# A nanobody against a bacterial cupin domain protein

A phenylalanine on one strand of this bacterial cupin domain protein lay within reach of both CDR1 and CDR3 of the starting nanobody. Around it were more strand residues and acidic side chains.

Target: MNIFDFKEEKRENELIDILCREKNLRIERILSYGQTSDWMIQDEDEWVLVIKGKGILEFEDFSLELNPGESFFIKKGQKHRVSYTSKEETTLWLCVFVK

Starting nanobody: QVQLQESGGGLVEAGGSLRLSCLGSGLISSLLGNGWFRQAPGKEREFVASITRSGSYTNYADSVKGRFTISRDNAKNTVYLQMSSLKPEDTAVYYCAGVDSNNDYVWGQGTQVTVSS

Predicted structure:
Amino acid sequence: MNIFDFKEEKRENELIDILCREKNLRIERILSYGQTSDWMIQDEDEWVLVIKGKGILEFEDFSLELNPGESFFIKKGQKHRVSYTSKEETTLWLCVFVK
Amino acid sequence: QVQLQESGGGLVEAGGSLRLSCLGSGLISSLLGNGWFRQAPGKEREFVASITRSGSYTNYADSVKGRFTISRDNAKNTVYLQMSSLKPEDTAVYYCAGVDSNNDYVWGQGTQVTVSS
């Protein structure tokens, strides 16, 4: 899949595509348009990169903005949520999950 | 790596105000997020406040909401904590912190705040 191959449009729900699935590795492309999430705790480490748009990750003791080209490593067990995604364009997330 | 240095601590009466500053030795905006923590004698270090790199999003511990304000001036390479309506229980060493893209924390050395009753 070409990760830039998508229709630019508002979405009510995030679009999630699996790019790679191996024994201990999953890579996803996530398209957001203003969606946020509930608080979550993951049983996987996650490296996340914003390629387009903007996202805010909220942690119990930090919040951070990811602009295009910026990445963050979310440790398994670390409580977090997506508190903002751009309402003016698609946000393209590339997510690598490692067990 | 950015190094962080706090200033502005001291002795203040209950009900008083202090402004803490956190200056970076490199660009503080190279950290993805910044915050303040505190540690009272015999207690665990606890979260006080956080701010995003742009300053657009802030969060506070319940114990300080409405009394403390976190802010930043990226042109001055500084993050601030304005503390007001101070109470004796706010007495602690206050630490400036930041987080990098690898989820590693950068800590300052701390500044003592003492609130007398």

All structures and outcomes here were computed, and none was measured. Numbering is sequential along each chain, not by an antibody scheme. Residues belong to the nanobody unless marked as the target's. Each mutant was made from, and compared with, the parent, the best design up to that point.

## G33→L, G35→P and Y105→G

G33 and G35 in CDR1 grazed target F62, while Y105 in CDR3 rested on it and hydrogen-bonded to target D61. The calculation strongly disfavored this mutant. No reliable pose emerged, so crowding at the glycines and loss of the tyrosine ring were only possible causes.

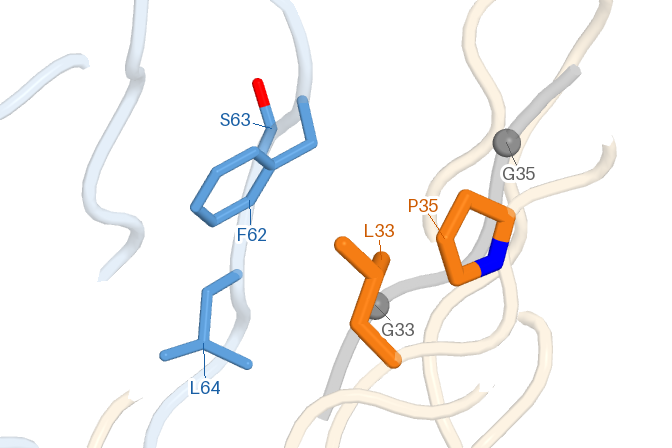
G33→L and G35→P beside target F62, S63 and L64, with old side chains gray, new ones orange and target residues blue. Each close-up shows one of several predicted models, with close polar atoms joined by dashes; some don't hold up in repeat predictions, and the text doesn't count them.

## G35→F, N103→P and Y105→F

Alongside G35 and Y105, this mutant replaced N103 in CDR3, which lay against target F72 and K75 and hydrogen-bonded to target Q78 and the backbone of target F73 and K75. By the model, it was far less likely to bind. Again the pose was uncertain, though proline could not supply asparagine's side-chain hydrogen bonds, nor phenylalanine the hydroxyl of tyrosine.

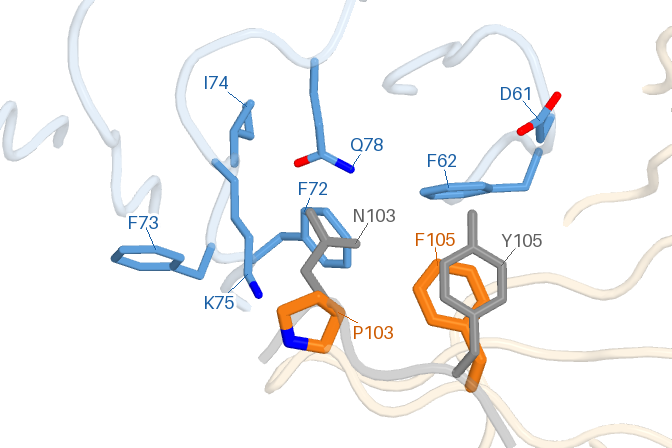
N103→P and Y105→F near target D61, F62, F72 and Q78.

## T52→V, S101→A and Y105→K

T52 in CDR2 lay along target S63, L64 and E65, S101 paired backbone to backbone with target F73, and Y105 met target D61 and F62. Predicted affinity was higher, and the mutant became the parent. V52 and A101 kept the old contacts, while K105 formed a salt bridge with target D61 and still leaned on target F62. Y57 gained a hydrogen bond to target S83. The charge pair was a plausible cause, but was not tested alone.

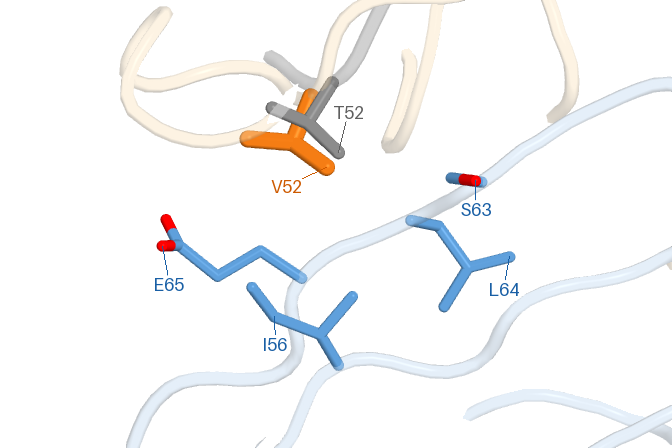
T52→V among target I56, S63, L64 and E65.

## I51→V, S54→R and D100→S

S54 in CDR2 hydrogen-bonded to target E65, whereas I51 only brushed target S63 and D100 only brushed target F72. Predicted affinity fell sharply. R54 touched target E65 without bonding to it and brought a positive charge near target K54, probably a poor exchange. S50 also lost contact with target F62.

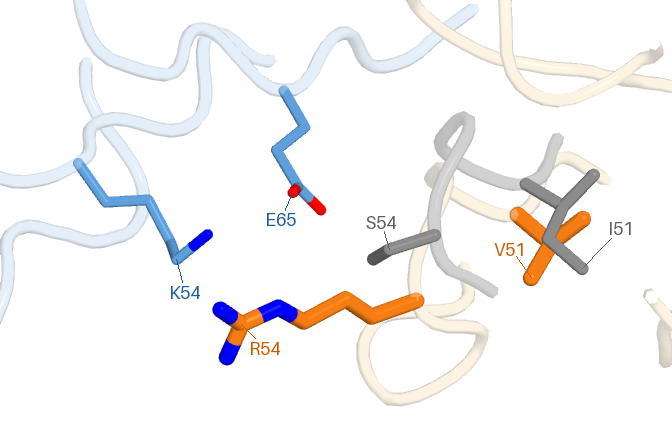
S54→R and I51→V, with target K54 and E65.

## L32→F, D100→E and N103→V

L32 in CDR1 sat against target L64, L66 and F72, D100 was peripheral, and N103 bonded to target F73 and Q78. The model rated this mutant much less likely to bind. F32 kept leucine's partners, but V103 offered only nonpolar contact, and K105 slipped off target F62. The missing hydrogen bonds at 103 seemed the likeliest cost.

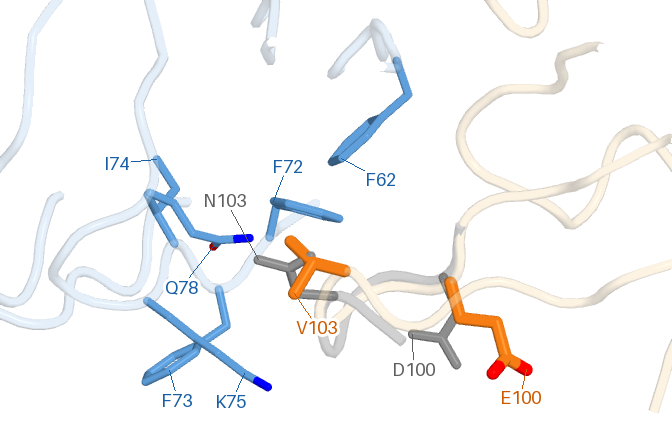
N103→V and D100→E near target F72, F73, K75 and Q78.

## L32→P, S50→T and D100→E

L32 covered target L64, L66 and F72, S50 in CDR2 touched target F62, and D100 grazed target F72. The calculation favored the mutant, and all three substitutions were carried forward. T50 added contact with target S63 and a hydrogen bond to its backbone, and S54 gained a backbone bond to target E65. These gains may have outweighed P32 reaching only target L64 and the loss of hydrogen bonds from S56 and Y57.

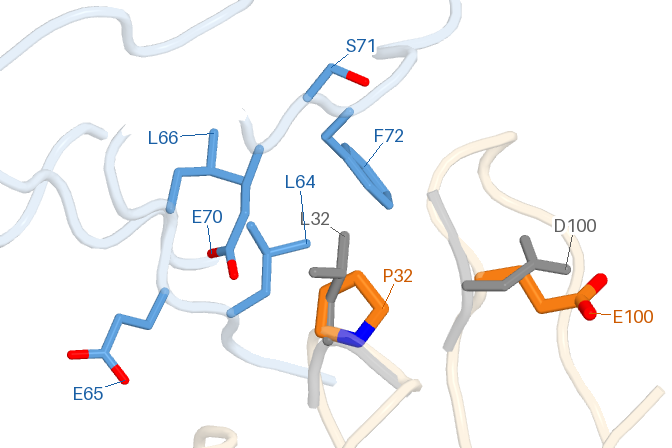
L32→P and D100→E, with target L64, L66 and F72.

## S54→L and N103→S

S54 held target E65 through both side chain and backbone, and N103 bonded to target Q78 and the backbone of target F73. This pair was strongly disfavored by the calculation. L54 lost both bonds, and the shorter S103 reached target Q78 but not the F73 backbone. A new salt bridge from D104 to target K75 apparently did not compensate.

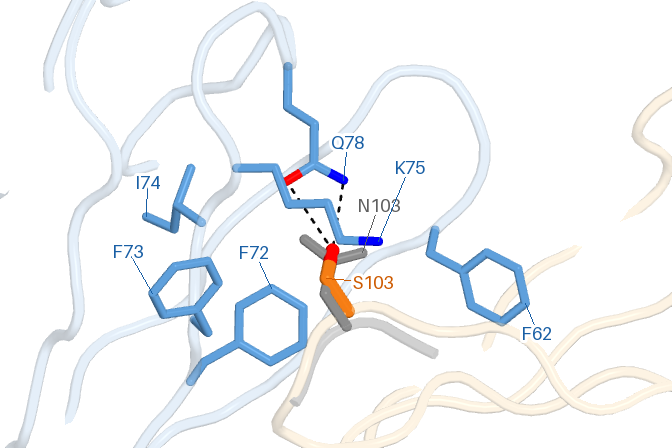
N103→S near target F72, F73, K75 and Q78.

## I28→T and P32→L

I28 in CDR1 made no stable target contact, and P32 touched only target L64. The mutant was more likely to bind, by the model, and became the parent. The restored L32 spread over target L64, L66, E70 and F72 and paired with the backbone of target E65, while V99 also reached target L64. Since T28 stayed out of contact, leucine's broader packing was the likelier explanation.

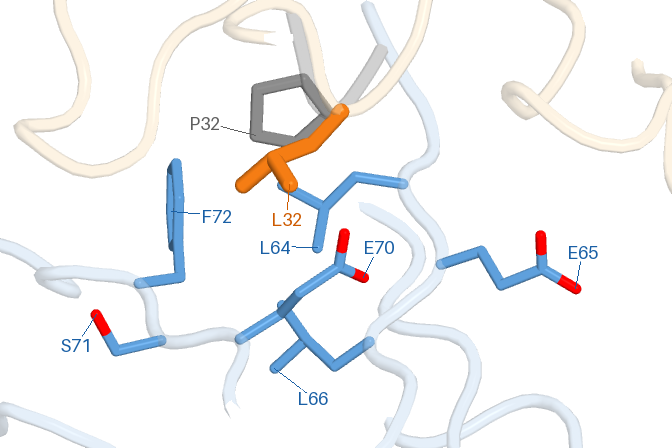
P32→L among target L64, E65, L66, E70 and F72.

## S54→T, S56→G and N103→S

S54 was doubly bonded to target E65, S56 skimmed target K54, I56 and E65, and N103 bonded to target F73 and Q78. Predicted affinity was lower. T54 kept the side-chain bond but not the backbone one, G56 made no contact, and S103 again missed the backbone of target F73. L32 lost its backbone pairing too. The retained hydroxyl may explain why the drop was milder than when S103 accompanied L54.

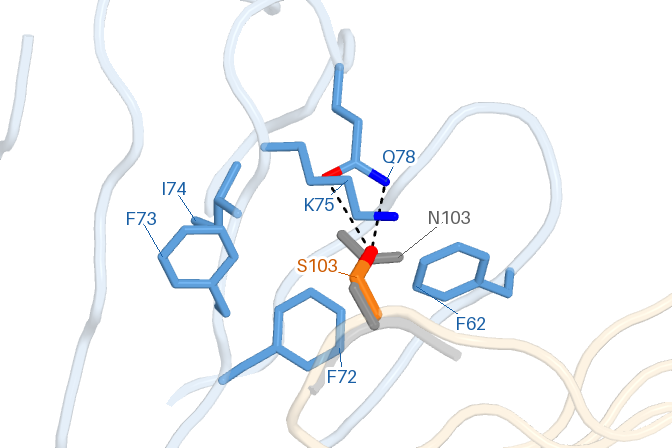
N103→S, with target F62, F72, F73 and Q78.

## L32→Q, G33→L and N103→G

L32 filled the patch around target L64 and F72, G33 skimmed target S63 and L64, and N103 bonded to target F73 and Q78. The modelled chance of binding dropped steeply. Q32 bonded to the backbone of target E65 but packed only against target L64, L33 found no partner, and G103 lost asparagine's bonds. Both loops had thus loosened around target F72, a likely cause.

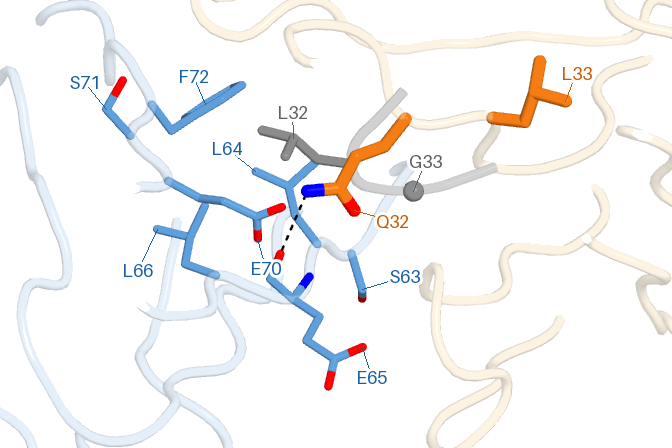
L32→Q and G33→L near target S63, L64, L66 and F72.

## G33→N and N102→Y

Both old residues made only light contact, G33 with target S63 and L64, and N102 in CDR3 with target F73. The calculation disfavored the mutant. Y102 stayed peripheral, while N33 packed against the strand and bonded to the backbone of target S63. However, L32 and S54 lost their backbone bonds to target E65, suggesting that the added side chain had shifted the loops.

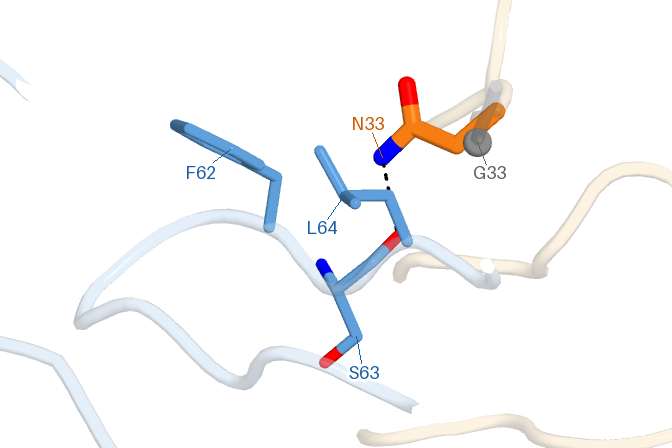
G33→N beside target F62, S63 and L64.

## T50→V, S56→E and A101→L

T50 bonded to the backbone of target S63, S56 lay loosely by target K54 and E65, and A101 paired with target F73. Predicted affinity was much lower. L101 kept its pairing, but V50 packed without a hydroxyl to bond. E56 gained a salt bridge to target K54 while approaching the like charge of target E65. L32 also lost several contacts, so the cost may have been shared.

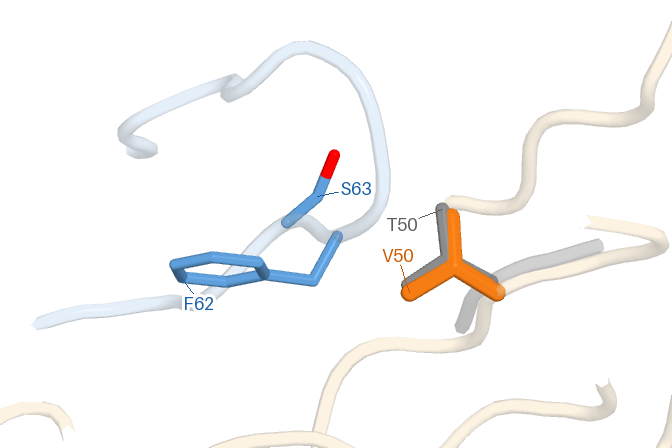
T50→V beside target F62 and S63.

## R53→H and A101→Y

R53 in CDR2 formed a salt bridge with target E70, and A101 paired with the backbone of target F73. By the model, the mutant was less likely to bind. Y101 preserved the pairing, but H53, shorter and mostly uncharged, left the target. Losing the salt bridge probably mattered, as did losing the L32 and S54 backbone bonds to target E65.

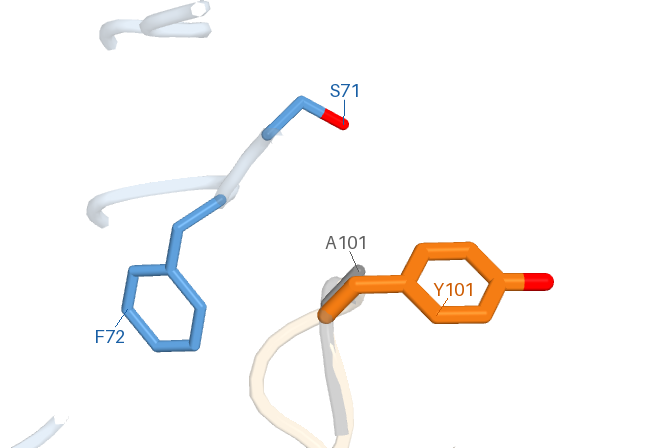
A101→Y near target S71 and F72.

## L32→P, S54→Y and Y57→V

L32 and S54 both bonded to target E65, and Y57 in CDR2 lay across target I56, S63 and S83 while bonding to target E58. The calculation disfavored this mutant by a wide margin. P32 and Y54 merely grazed the target, and V57 retained only target I56. Proline at 32 had appeared in a favored mutant earlier, so the combined losses were a better explanation than proline alone.

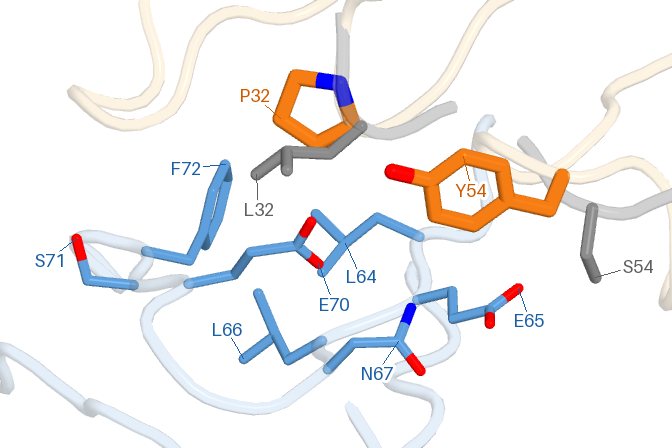
L32→P and S54→Y near target L64, E65, N67 and E70.

## G33→N, R53→Q and N102→I

G33 and N102 made slight contacts with target S63 and F73 respectively, and R53 paired with target E70. A large fall in predicted affinity followed. N33 again bonded to the backbone of target S63, I102 stayed peripheral, and neutral Q53 lost contact. Both backbone bonds to target E65 disappeared, which probably compounded the loss of the salt bridge.

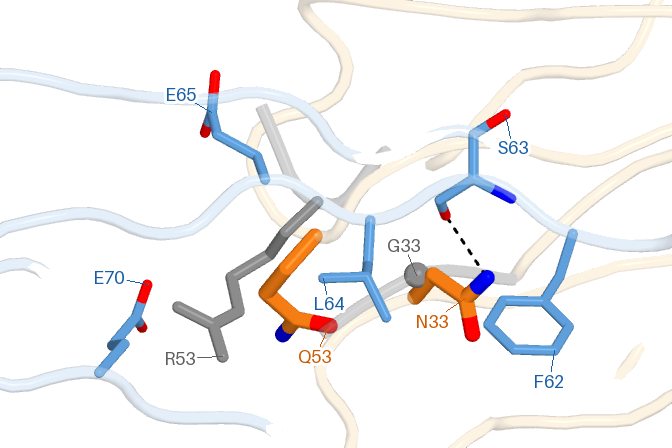
G33→N and R53→Q, with target S63, L64, E65 and E70.

## L32→I, N103→G and K105→R

L32 covered target L64, L66, E70 and F72, N103 bonded to target F73 and Q78, and K105 met target D61 and F62. The model made binding far less likely. R105 reproduced lysine's contacts, which pointed to the other substitutions. I32 kept only target L64 and F72, and G103 scarcely touched the target.

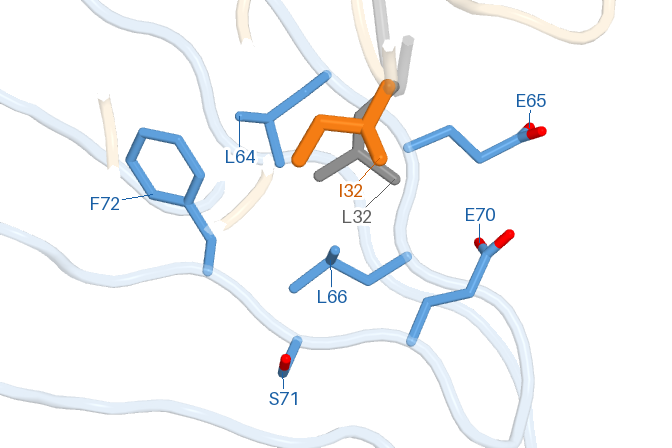
L32→I among target L64, E65, L66 and F72.

## S54→K, S56→H and N103→D

S54 bonded to target E65, S56 skimmed it, and N103 bonded to target F73 and Q78. Predicted affinity ended far below the parent's. The nanobody's new K54 lost serine's bonds and approached the target's own K54, while H56 added little. D103 kept the bond to target Q78 but lost the one to the F73 backbone, plausibly because aspartate cannot donate a hydrogen bond as asparagine does.

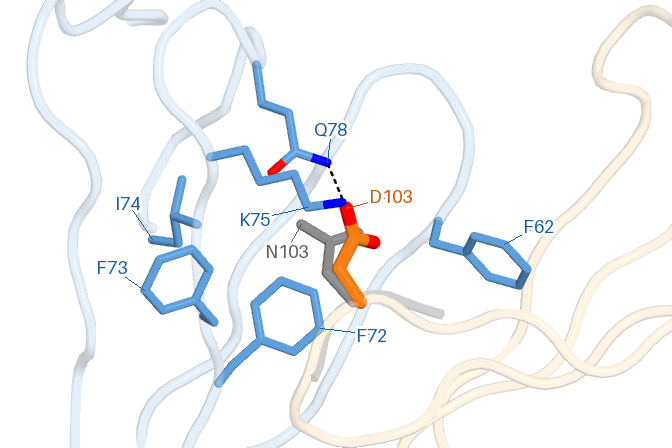
N103→D near target F72, F73, K75 and Q78.

## G33→A, S54→D and N103→K

G33 lay lightly by target S63 and L64, S54 held target E65, and N103 held target F73 and Q78. The mutant was heavily disfavored by the calculation. A33 touched target L64, but L32 lost several contacts. D54 formed a salt bridge with target K54 while facing the like charge of target E65. K103 made no stable contact, probably a major cost.

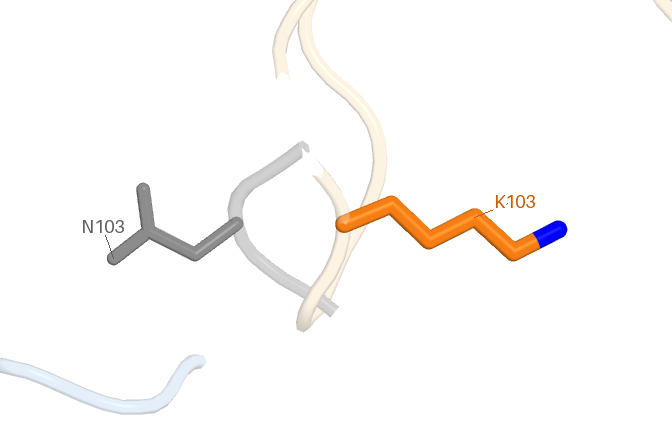
N103→K, with the parent laid onto the new pose and no target residue close enough to draw.

## The final design and what the target wants

The best design was the I28→T and P32→L mutant, which carried I28→T, S50→T, T52→V, D100→E, S101→A and Y105→K relative to the start. Its predicted affinity was much higher than the starting nanobody's, and its interface was modelled with confidence.

Final nanobody: QVQLQESGGGLVEAGGSLRLSCLGSGLTSSLLGNGWFRQAPGKEREFVATIVRSGSYTNYADSVKGRFTISRDNAKNTVYLQMSSLKPEDTAVYYCAGVEANNDKVWGQGTQVTVSS

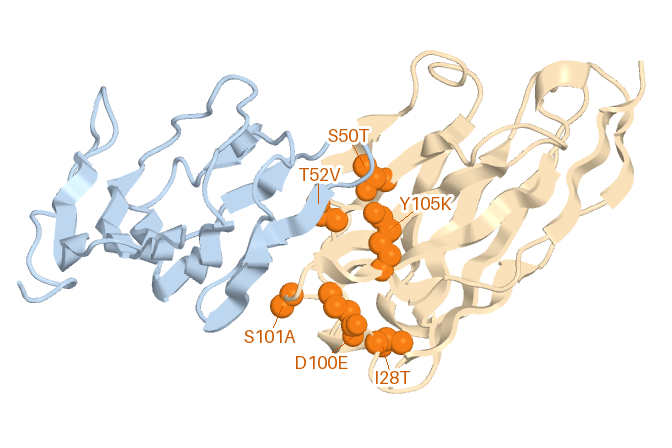
The final complex, with the target pale blue, the nanobody pale orange and side chains that differ from the start as orange spheres.

Substitutions always came in groups, so preferences at single positions remained inferences. The predictions favored nonpolar cover for target F62, L64 and F72, supplied by leucine at 32 and valine at 52 and 99. Around that patch they favored precise hydrogen bonds: threonine at 50 for the backbone of target S63, serine at 54 for target E65, tyrosine at 57 for target E58, and asparagine at 103 for target Q78 and the F73 backbone. Position 101 paired with target F73 through its backbone, and bulkier side chains there added no contact. Positive charges suited the acidic rim, with arginine at 53 for target E70 and lysine at 105 for target D61, beside framework F37 and F47.

The predictions argued for keeping G33, R53, S54 and N103, since every mutant that replaced one was disfavored. They also argued against either charge at 54, or an acid at 56, where target K54 and E65 placed opposite charges close together.